Client: The target is the polyketide biosynthesis acyl-carrier-protein AcpK, from Gammaproteobacteria.

Target sequence: MNKDDILELIIKHAREVLPSLDDRALAGTDSLRDLGANSMDRSEIVMMTLETLDIDMPLAETIKASNMGELAALLADRKAGTPA

Starting nanobody: DVQLVESGGGLVQPGGSLRLSCAASGFTVSKNLMGWFRQAPGKEREFIGAIRWRNGYVYYADSEQGRFTISRDNSKNTLYLQMNSLRPEDTAVYYCAKLRRLSSSVNIDDYVDYWGQGTLVTVSS

The predicted pose of the binder on its target:
């Protein structure tokens, strides 16, 4: 899966957790915090994404990503670094 | 079919401890969010916390004061709630639940797919 696929997945989960986002265009430059996600919402969105991607990593490692695009890149790198 | 069966409720003195169990059956647990709720007499049902089964990450409600610990035993498909330093205010029916997700923007009860039957905990002298 490439970064763009993962970004689409993050956006999908963000809309599931925060239905108010259904009416907005979302892009990689958007931050979940700025979109209104509190710490529980952000944790849930990230955890849902990690589960879908079958990635086993600590939630704390994801806090360095400042927007959804950076998160997608981080997860793409993690997925590529876990060989089959 | 999905079944959630709570056990371990009963009468306990203030300051005591109690461990509740919730045996889950009828589904494979790898992508499930499982949680505990309680309803005290005359009050609305209250979220305590939830565990993401695959990795064991636990979400606690903001009102949680560190007296309760949620855990699971994957080999037994069993969810636990360890309650310490119990107070009379903890008297309630405790429910185990399978949840679709967590969200701050909705009533979390609305995301429960399945409820257990409940187990009564009474904290009294």
């Amino acid at each position: 899966m490439n970064k763009d696929d993962i970004l689409e997945l993050i956006i999908k989960h963000a809309r599931e957790v925060l239905p108010s986002l259904d009416d907005r265009a979302l892009a990689g430059t958007d931050s979940l915090r700025d979109l209104g996600a509190n710490s529980m919402d952000r944790s849930e969105i990230v955890m849902m994404t990690l589960e879908t991607l079958d990635i086993d990593m600590p939630l704390a490692e994801t806090i360095k990503a400042s927007n959804m695009g950076e998160l997608a890149a981080l997860l793409a790198d993690r997925k590529a670094g876990t060989p089959a | 079919d999905v079944q959630l069966v709570e056990s371990g409720g009963g009468l306990v003195q203030p300051g005591g401890s109690l461990r509740l169990s919730c045996a889950a059956s009828g589904f494979t647990v790898s992508k499930n969010l499982m949680g505990w709720f309680r309803q005290a007499p005359g009050k609305e049902r209250e979220f305590i916390g939830a565990i993401r089964w695959r990795n064991g990450y636990v979400y606690y409600a903001d009102s949680e004061q560190g007296r309760f610990t949620i855990s699971r035993d994957n080999s037994k498909n069993t969810l636990y709630l360890q309650m310490n330093s119990l107070r009379p205010e903890d008297t309630a029916v405790y429910y185990c639940a399978k949840l679709r997700r967590l969200s701050s923007s909705v009533n979390i009860d609305d995301y429960v797919d399945y409820w257990g039957q409940g187990t009564l905990v009474t904290v009294s002298s």

Consultant: Every structure and binding effect we discuss is a prediction, not a measurement.

Client: The first candidate is R54Y/N55D in CDR2, where binder R54 forms a salt bridge with target D54 and binder N55 rests against target M47. Does predicted binding go down?

Consultant: Yes, it goes down, so the starting design remains the incumbent, our best so far. No reliable pose emerges, but losing a positive charge and adding a negative one probably suits this acidic patch poorly.

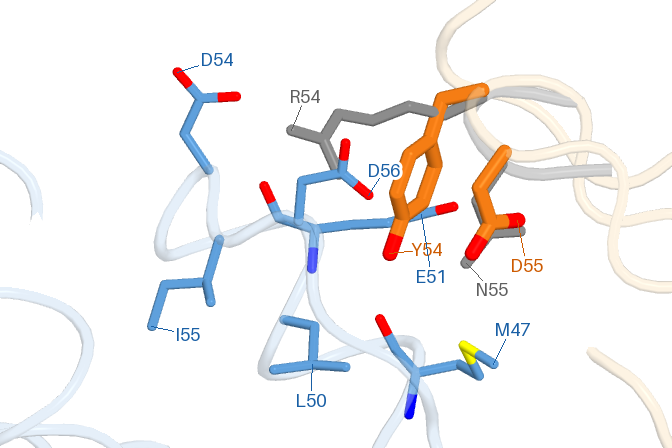
R54Y/N55D is overlaid on the earlier pose, with old side chains gray, new ones orange, and target residues including M47, E51 and D54 blue. These views use one predicted model apiece and draw its polar contacts as dashes; the description keeps to bonds found in a majority of the models.

Client: Binder R52 in CDR2 forms salt bridges with target E44 and E51 and lies against M47, while binder Y111 in CDR3 grazes target E16 and P19. Would R52Y/Y111A be a gain or a loss?

Consultant: A predicted loss. The binder's placement is uncertain, though tyrosine cannot supply the charge that pairs with those glutamates.

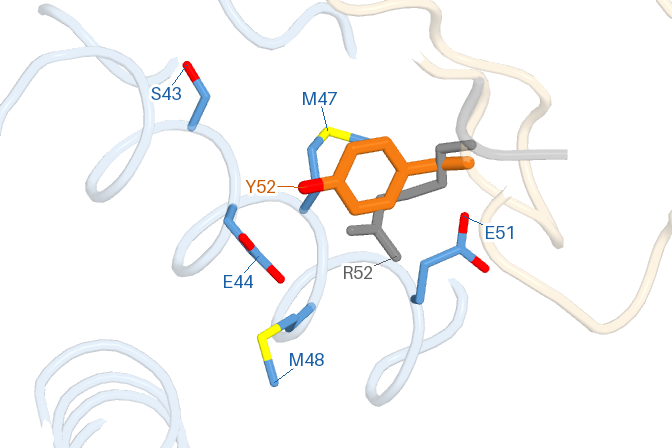
R52Y is shown with target E44, M47 and E51.

Client: Binder Y57 in CDR2 contacts target M47 and L59, and binder V106 in CDR3 has no lasting contact. What does Y57F/V106S do to complex formation?

Consultant: Complex formation is predicted to be disfavoured. Without a dependable pose, neither the lost hydroxyl nor the more polar loop residue can be singled out.

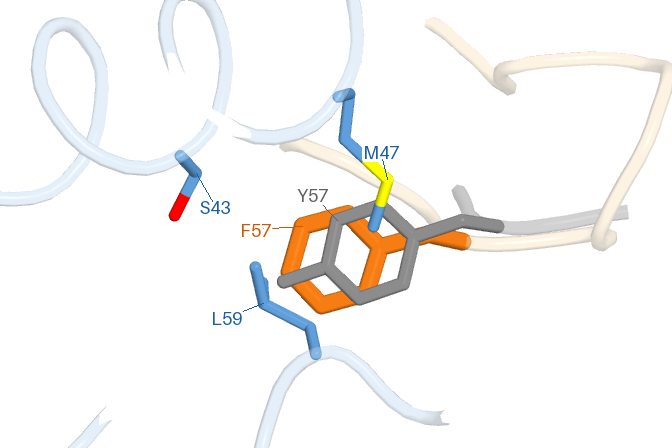
Y57F is shown with target S43, M47 and L59.

Client: Binder L102 in CDR3 sits against target M40 and E44, and its backbone hydrogen-bonds to E44. Binder Y111 skims target E16 and P19. Does L102D/Y111G favour binding or disfavour it?

Consultant: The prediction disfavours it and leaves the geometry unresolved. Aspartate would plausibly sacrifice the nonpolar contact with target M40 and repel E44.

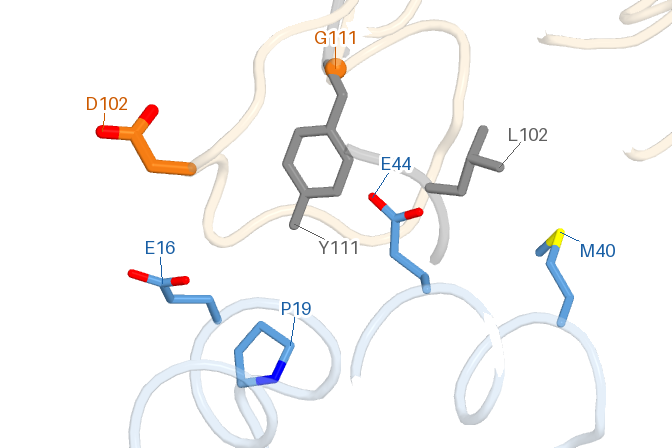
L102D/Y111G is overlaid on the earlier pose, with target E16, P19, M40 and E44.

Client: R54V/N55A replaces the binder's partners for target D54 and M47 with small nonpolar residues. Does predicted binding go down?

Consultant: No, it stays about level, and the incumbent stands. Binder V54 finds no steady partner, A55 only brushes target M47, and binder R101 loses contact with target V17. The salt bridge at binder position 54 therefore looks dispensable.

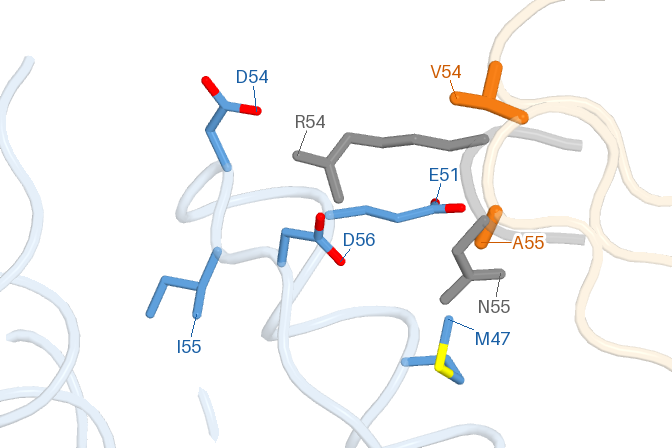
R54V/N55A is shown with target M47, E51, D54 and D56.

Client: Binder L33 in CDR1 just reaches target E44, while binder R52 pairs with target E44 and E51. Would L33R/R52K be a gain or a loss?

Consultant: A computed loss, with no trustworthy pose. Lysine keeps the charge but may not span the glutamates as arginine's broad tip does. The new binder R33 could also crowd the site.

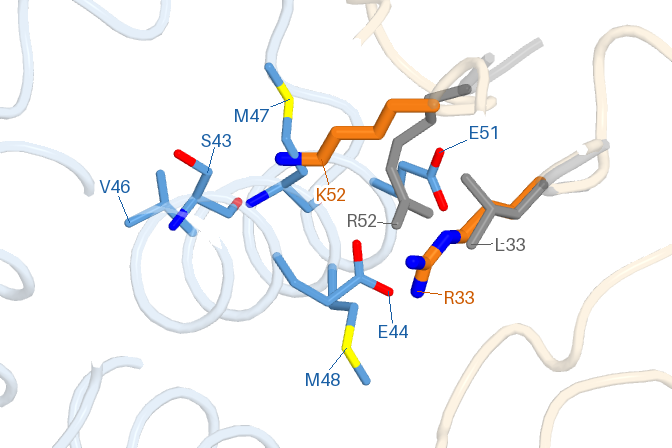
L33R/R52K is overlaid on the earlier pose, with target E44, M47 and E51.

Client: Binder K31 in CDR1 has no stable contact, and S103 in CDR3 touches target V17 and hydrogen-bonds to its backbone. Predict the outcome of K31R/S103K.

Consultant: Complex formation is expected to be disfavoured. The arrangement is unclear, but a long lysine may not fit where serine approaches the target's backbone.

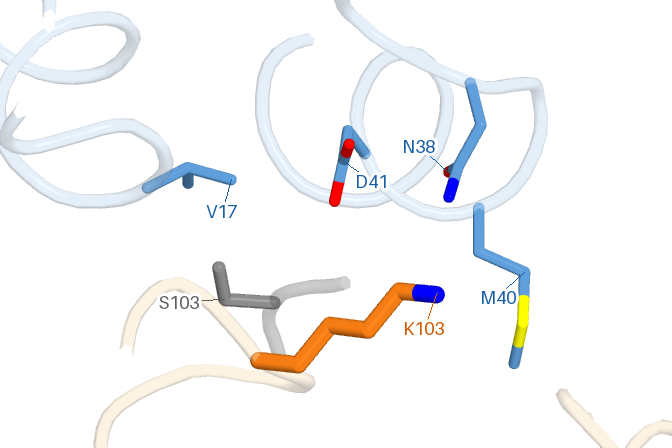
S103K is shown with target V17, N38, M40 and D41.

Client: Binder N55 and Y57 lie against target M47, with Y57 also reaching target L59. Does N55M/Y57F favour binding or disfavour it?

Consultant: It strongly favours predicted binding, and this candidate becomes the incumbent. Binder M55 lies along target E51 and D56, and binder F57 meets target M47, L50 and L59, although binder R101 loses target E16 and V17. A less polar CDR2 probably suits the hydrophobic patch around target M47. Y57F also appears in an earlier losing pair, so it cannot simply take the credit.

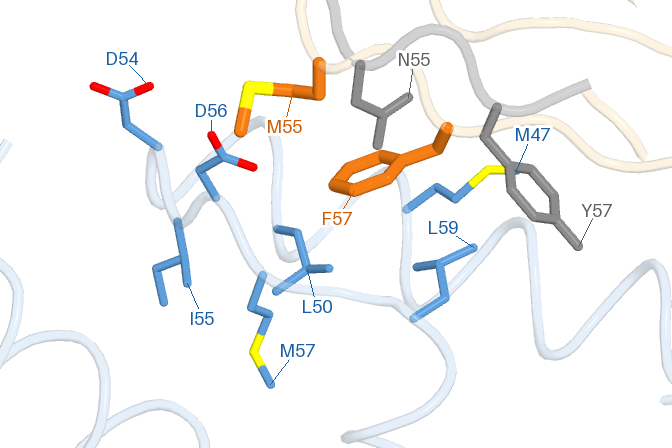
N55M/Y57F is shown with target M47, L50, D56 and L59.

Client: Binder M55 now contacts target E51 and D56, and binder L102 contacts target M40 and E44. After M55Y/L102R, does predicted binding go down?

Consultant: Yes, sharply, and no convincing pose remains. A rigid ring may fit less easily than methionine, or arginine may be too polar beside target M40, despite the nearby acids.

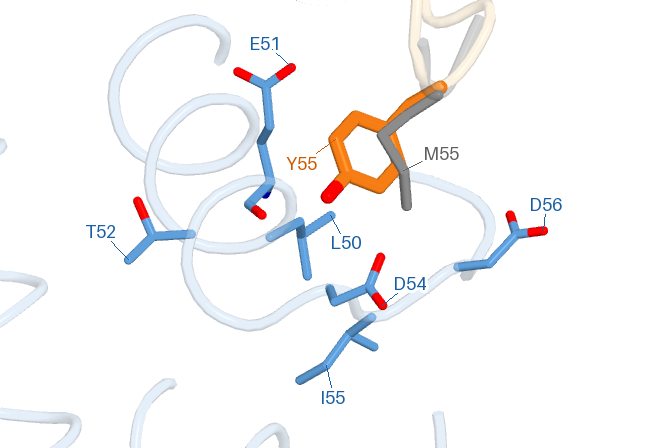
M55Y is overlaid on the earlier pose, with target L50, E51, D54 and D56.

Client: Binder N32 in CDR1 has no regular partner, while L102 still meets target M40 and E44. Would N32S/L102Y be a gain or a loss?

Consultant: A predicted gain, and both replacements carry forward. Binder S32 makes no steady contact, while Y102 keeps leucine's contacts and backbone hydrogen bond. Binder R54 gains a salt bridge to target D56, binder F57 reaches target M40, and binder Y59 trades contact with target S43 for a hydrogen bond to the E44 backbone. The larger ring may settle the neighbouring loop, though its effect is not isolated.

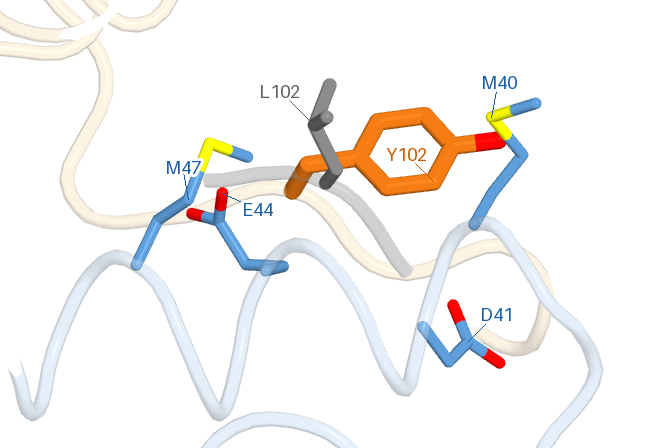
L102Y is shown with target M40, D41, E44 and M47.

Client: Binder R52 bridges target E44 and E51 beside M47, and binder Y102 rests on target M40 and E44. What does R52H/Y102L do to complex formation?

Consultant: It is predicted to be strongly disfavoured, with no settled pose. Histidine is shorter than arginine and mostly neutral, so the salt bridges probably fail. Losing the tyrosine may add to the cost.

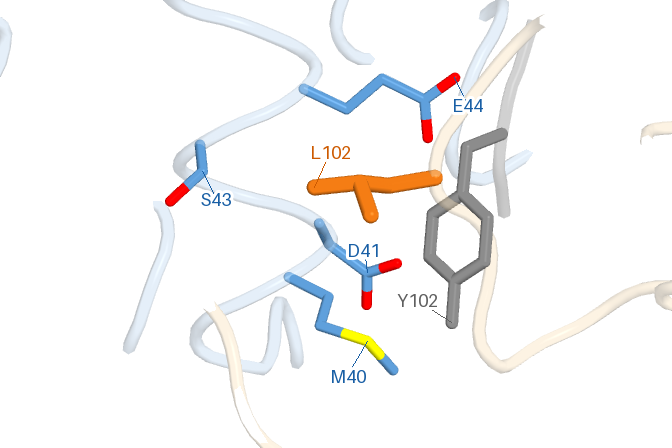
Y102L is shown with target M40, D41, S43 and E44.

Client: Binder R54 pairs with target D54 and D56, and binder F57 nestles among target M40, S43, M47 and L59. Does R54N/F57L favour binding or disfavour it?

Consultant: It heavily disfavours modelled binding, and the new contacts cannot be assigned. Since an earlier candidate tolerates losing R54, I suspect leucine fails to cover the surface that the ring spans.

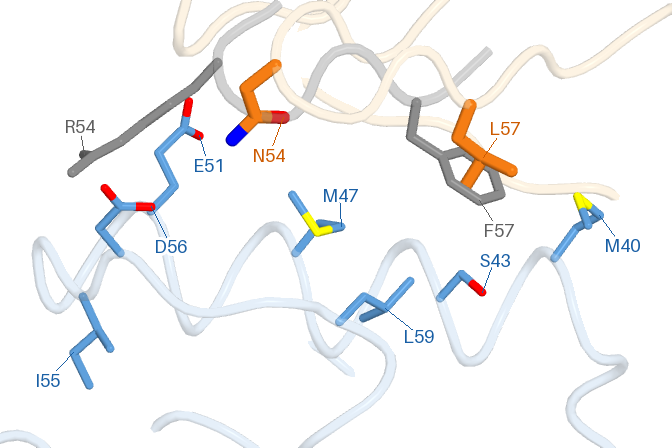
R54N/F57L is shown with target M40, M47, D56 and L59.

Client: In this incumbent, binder M55 touches target M47 and L59, and binder Y102 touches target M40 and E44. Does predicted binding drop with M55N/Y102L?

Consultant: Yes, a long way. Binder N55 still meets target M47, and binder L102 keeps tyrosine's contacts. However, binder F57 loses target M40, and binder Y59 regains target S43 while losing M47 and the hydrogen bond to the E44 backbone. The larger side chains may matter partly by positioning their neighbours.

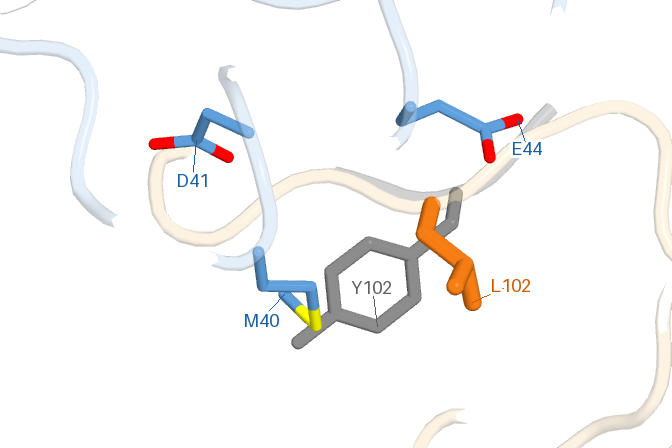
Y102L is shown with target M40, D41 and E44.

Client: In CDR3, binder R101 lies against target E16, V17 and M48, while binder D109 has no persistent contact. Would R101F/D109E be a gain or a loss?

Consultant: A computed gain, giving a new incumbent. Binder F101 touches the same residues, and E109 still lacks a partner. Arginine forms no salt bridge here, so a nonpolar ring may suit target V17 and M48 better, although D109E could contribute.

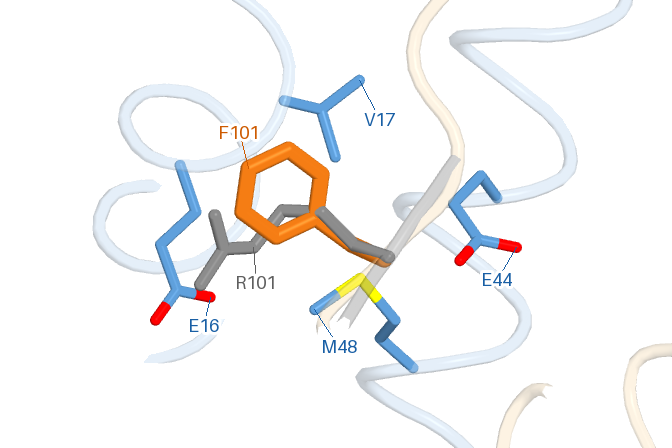
R101F is shown with target E16, V17, E44 and M48.

Client: Binder V29 in CDR1 makes no steady contact, and R54 forms salt bridges with target D54 and D56. Predict the outcome of V29L/R54T.

Consultant: Complex formation is predicted to be favoured, so this candidate takes over. Neither new residue holds on to the target, and binder M55 loses target L59. The contacts do not explain the improvement.

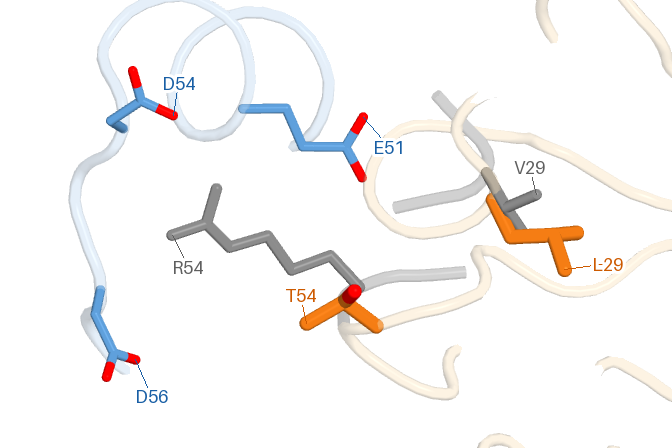
V29L/R54T is shown with target E51, D54 and D56.

Client: Binder S103 hydrogen-bonds to the backbone of target V17, and binder V106 now rests on target P19. Does S103L/V106M favour binding or disfavour it?

Consultant: It strongly disfavours predicted binding. Binder L103 still touches target V17 but lacks the hydrogen bond, and binder M106 leaves target P19. Binder S104 also loses its backbone hydrogen bond to target D41, and binder F57 loses target S43. Added bulk probably displaces this closely fitted stretch of CDR3.

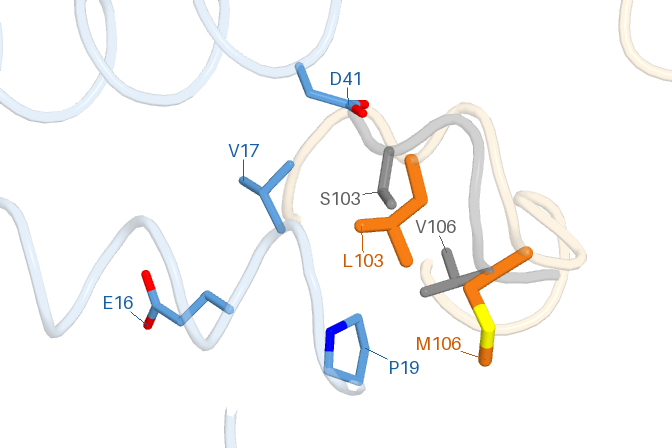
S103L/V106M is shown with target E16, V17, P19 and D41.

Client: Binder M55 now contacts target M47, while binder Y102 lies against target E44 and keeps its backbone hydrogen bond. On this incumbent, does M55N/Y102L lower predicted binding?

Consultant: Yes, greatly. Binder N55 scarcely reaches target M47, though binder L102 contacts target M40 and E44 and retains the hydrogen bond. Binder R52, F57 and Y59 lose packing against target E51, M40 and M47, respectively. Again, the pair seems to support the surrounding interface.

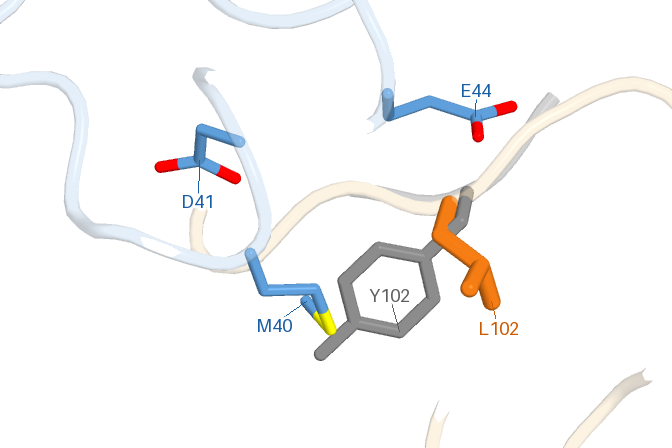
Y102L appears beside target M40, D41 and E44.

Client: Which design is best overall?

Consultant: The incumbent carrying V29L/N32S/R54T/N55M/Y57F/R101F/L102Y/D109E. It is predicted to bind far better than the start, and its interface is modelled with confidence.

Final sequence: DVQLVESGGGLVQPGGSLRLSCAASGFTLSKSLMGWFRQAPGKEREFIGAIRWTMGFVYYADSEQGRFTISRDNSKNTLYLQMNSLRPEDTAVYYCAKLRFYSSSVNIEDYVDYWGQGTLVTVSS

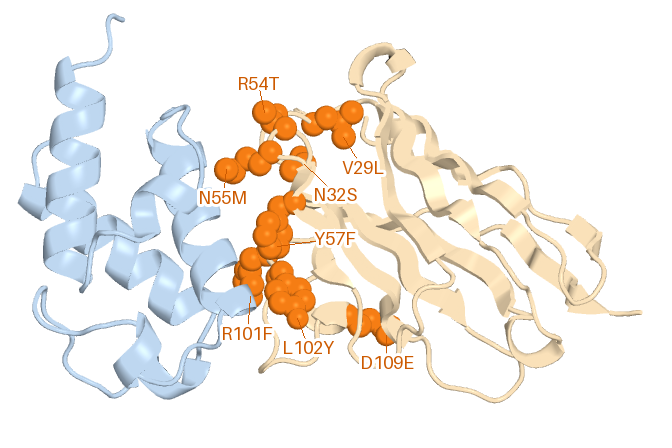
The final complex shows the target in pale blue and the binder in pale orange, with side chains that differ from the start as orange spheres.

Client: What does this target want from a binder?

Consultant: The predictions favour arginine at binder position 52, pairing with target E44 and E51, surrounded by hydrophobic and aromatic side chains. Binder M55, F57 and Y59 together cover target M40, M47 and L59, while binder Y59 and the backbone of Y102 hydrogen-bond to target E44. Binder F101 covers target V17 and M48.

Further along CDR3, they favour small residues. Binder S103 and S105 hydrogen-bond to the backbone of target V17, binder S104 bonds to target N38 and D41, and binder V106 meets target P19. Binder position 54 needs no positive charge, and in the final model target D54 pairs with binder K31.

The predictions argue against replacing binder R52, putting aspartate or tyrosine at 55, shrinking F57, charging 102, enlarging 103, or reverting 55 and 102 together. Because the replacements all come in pairs, each single-position preference remains an inference.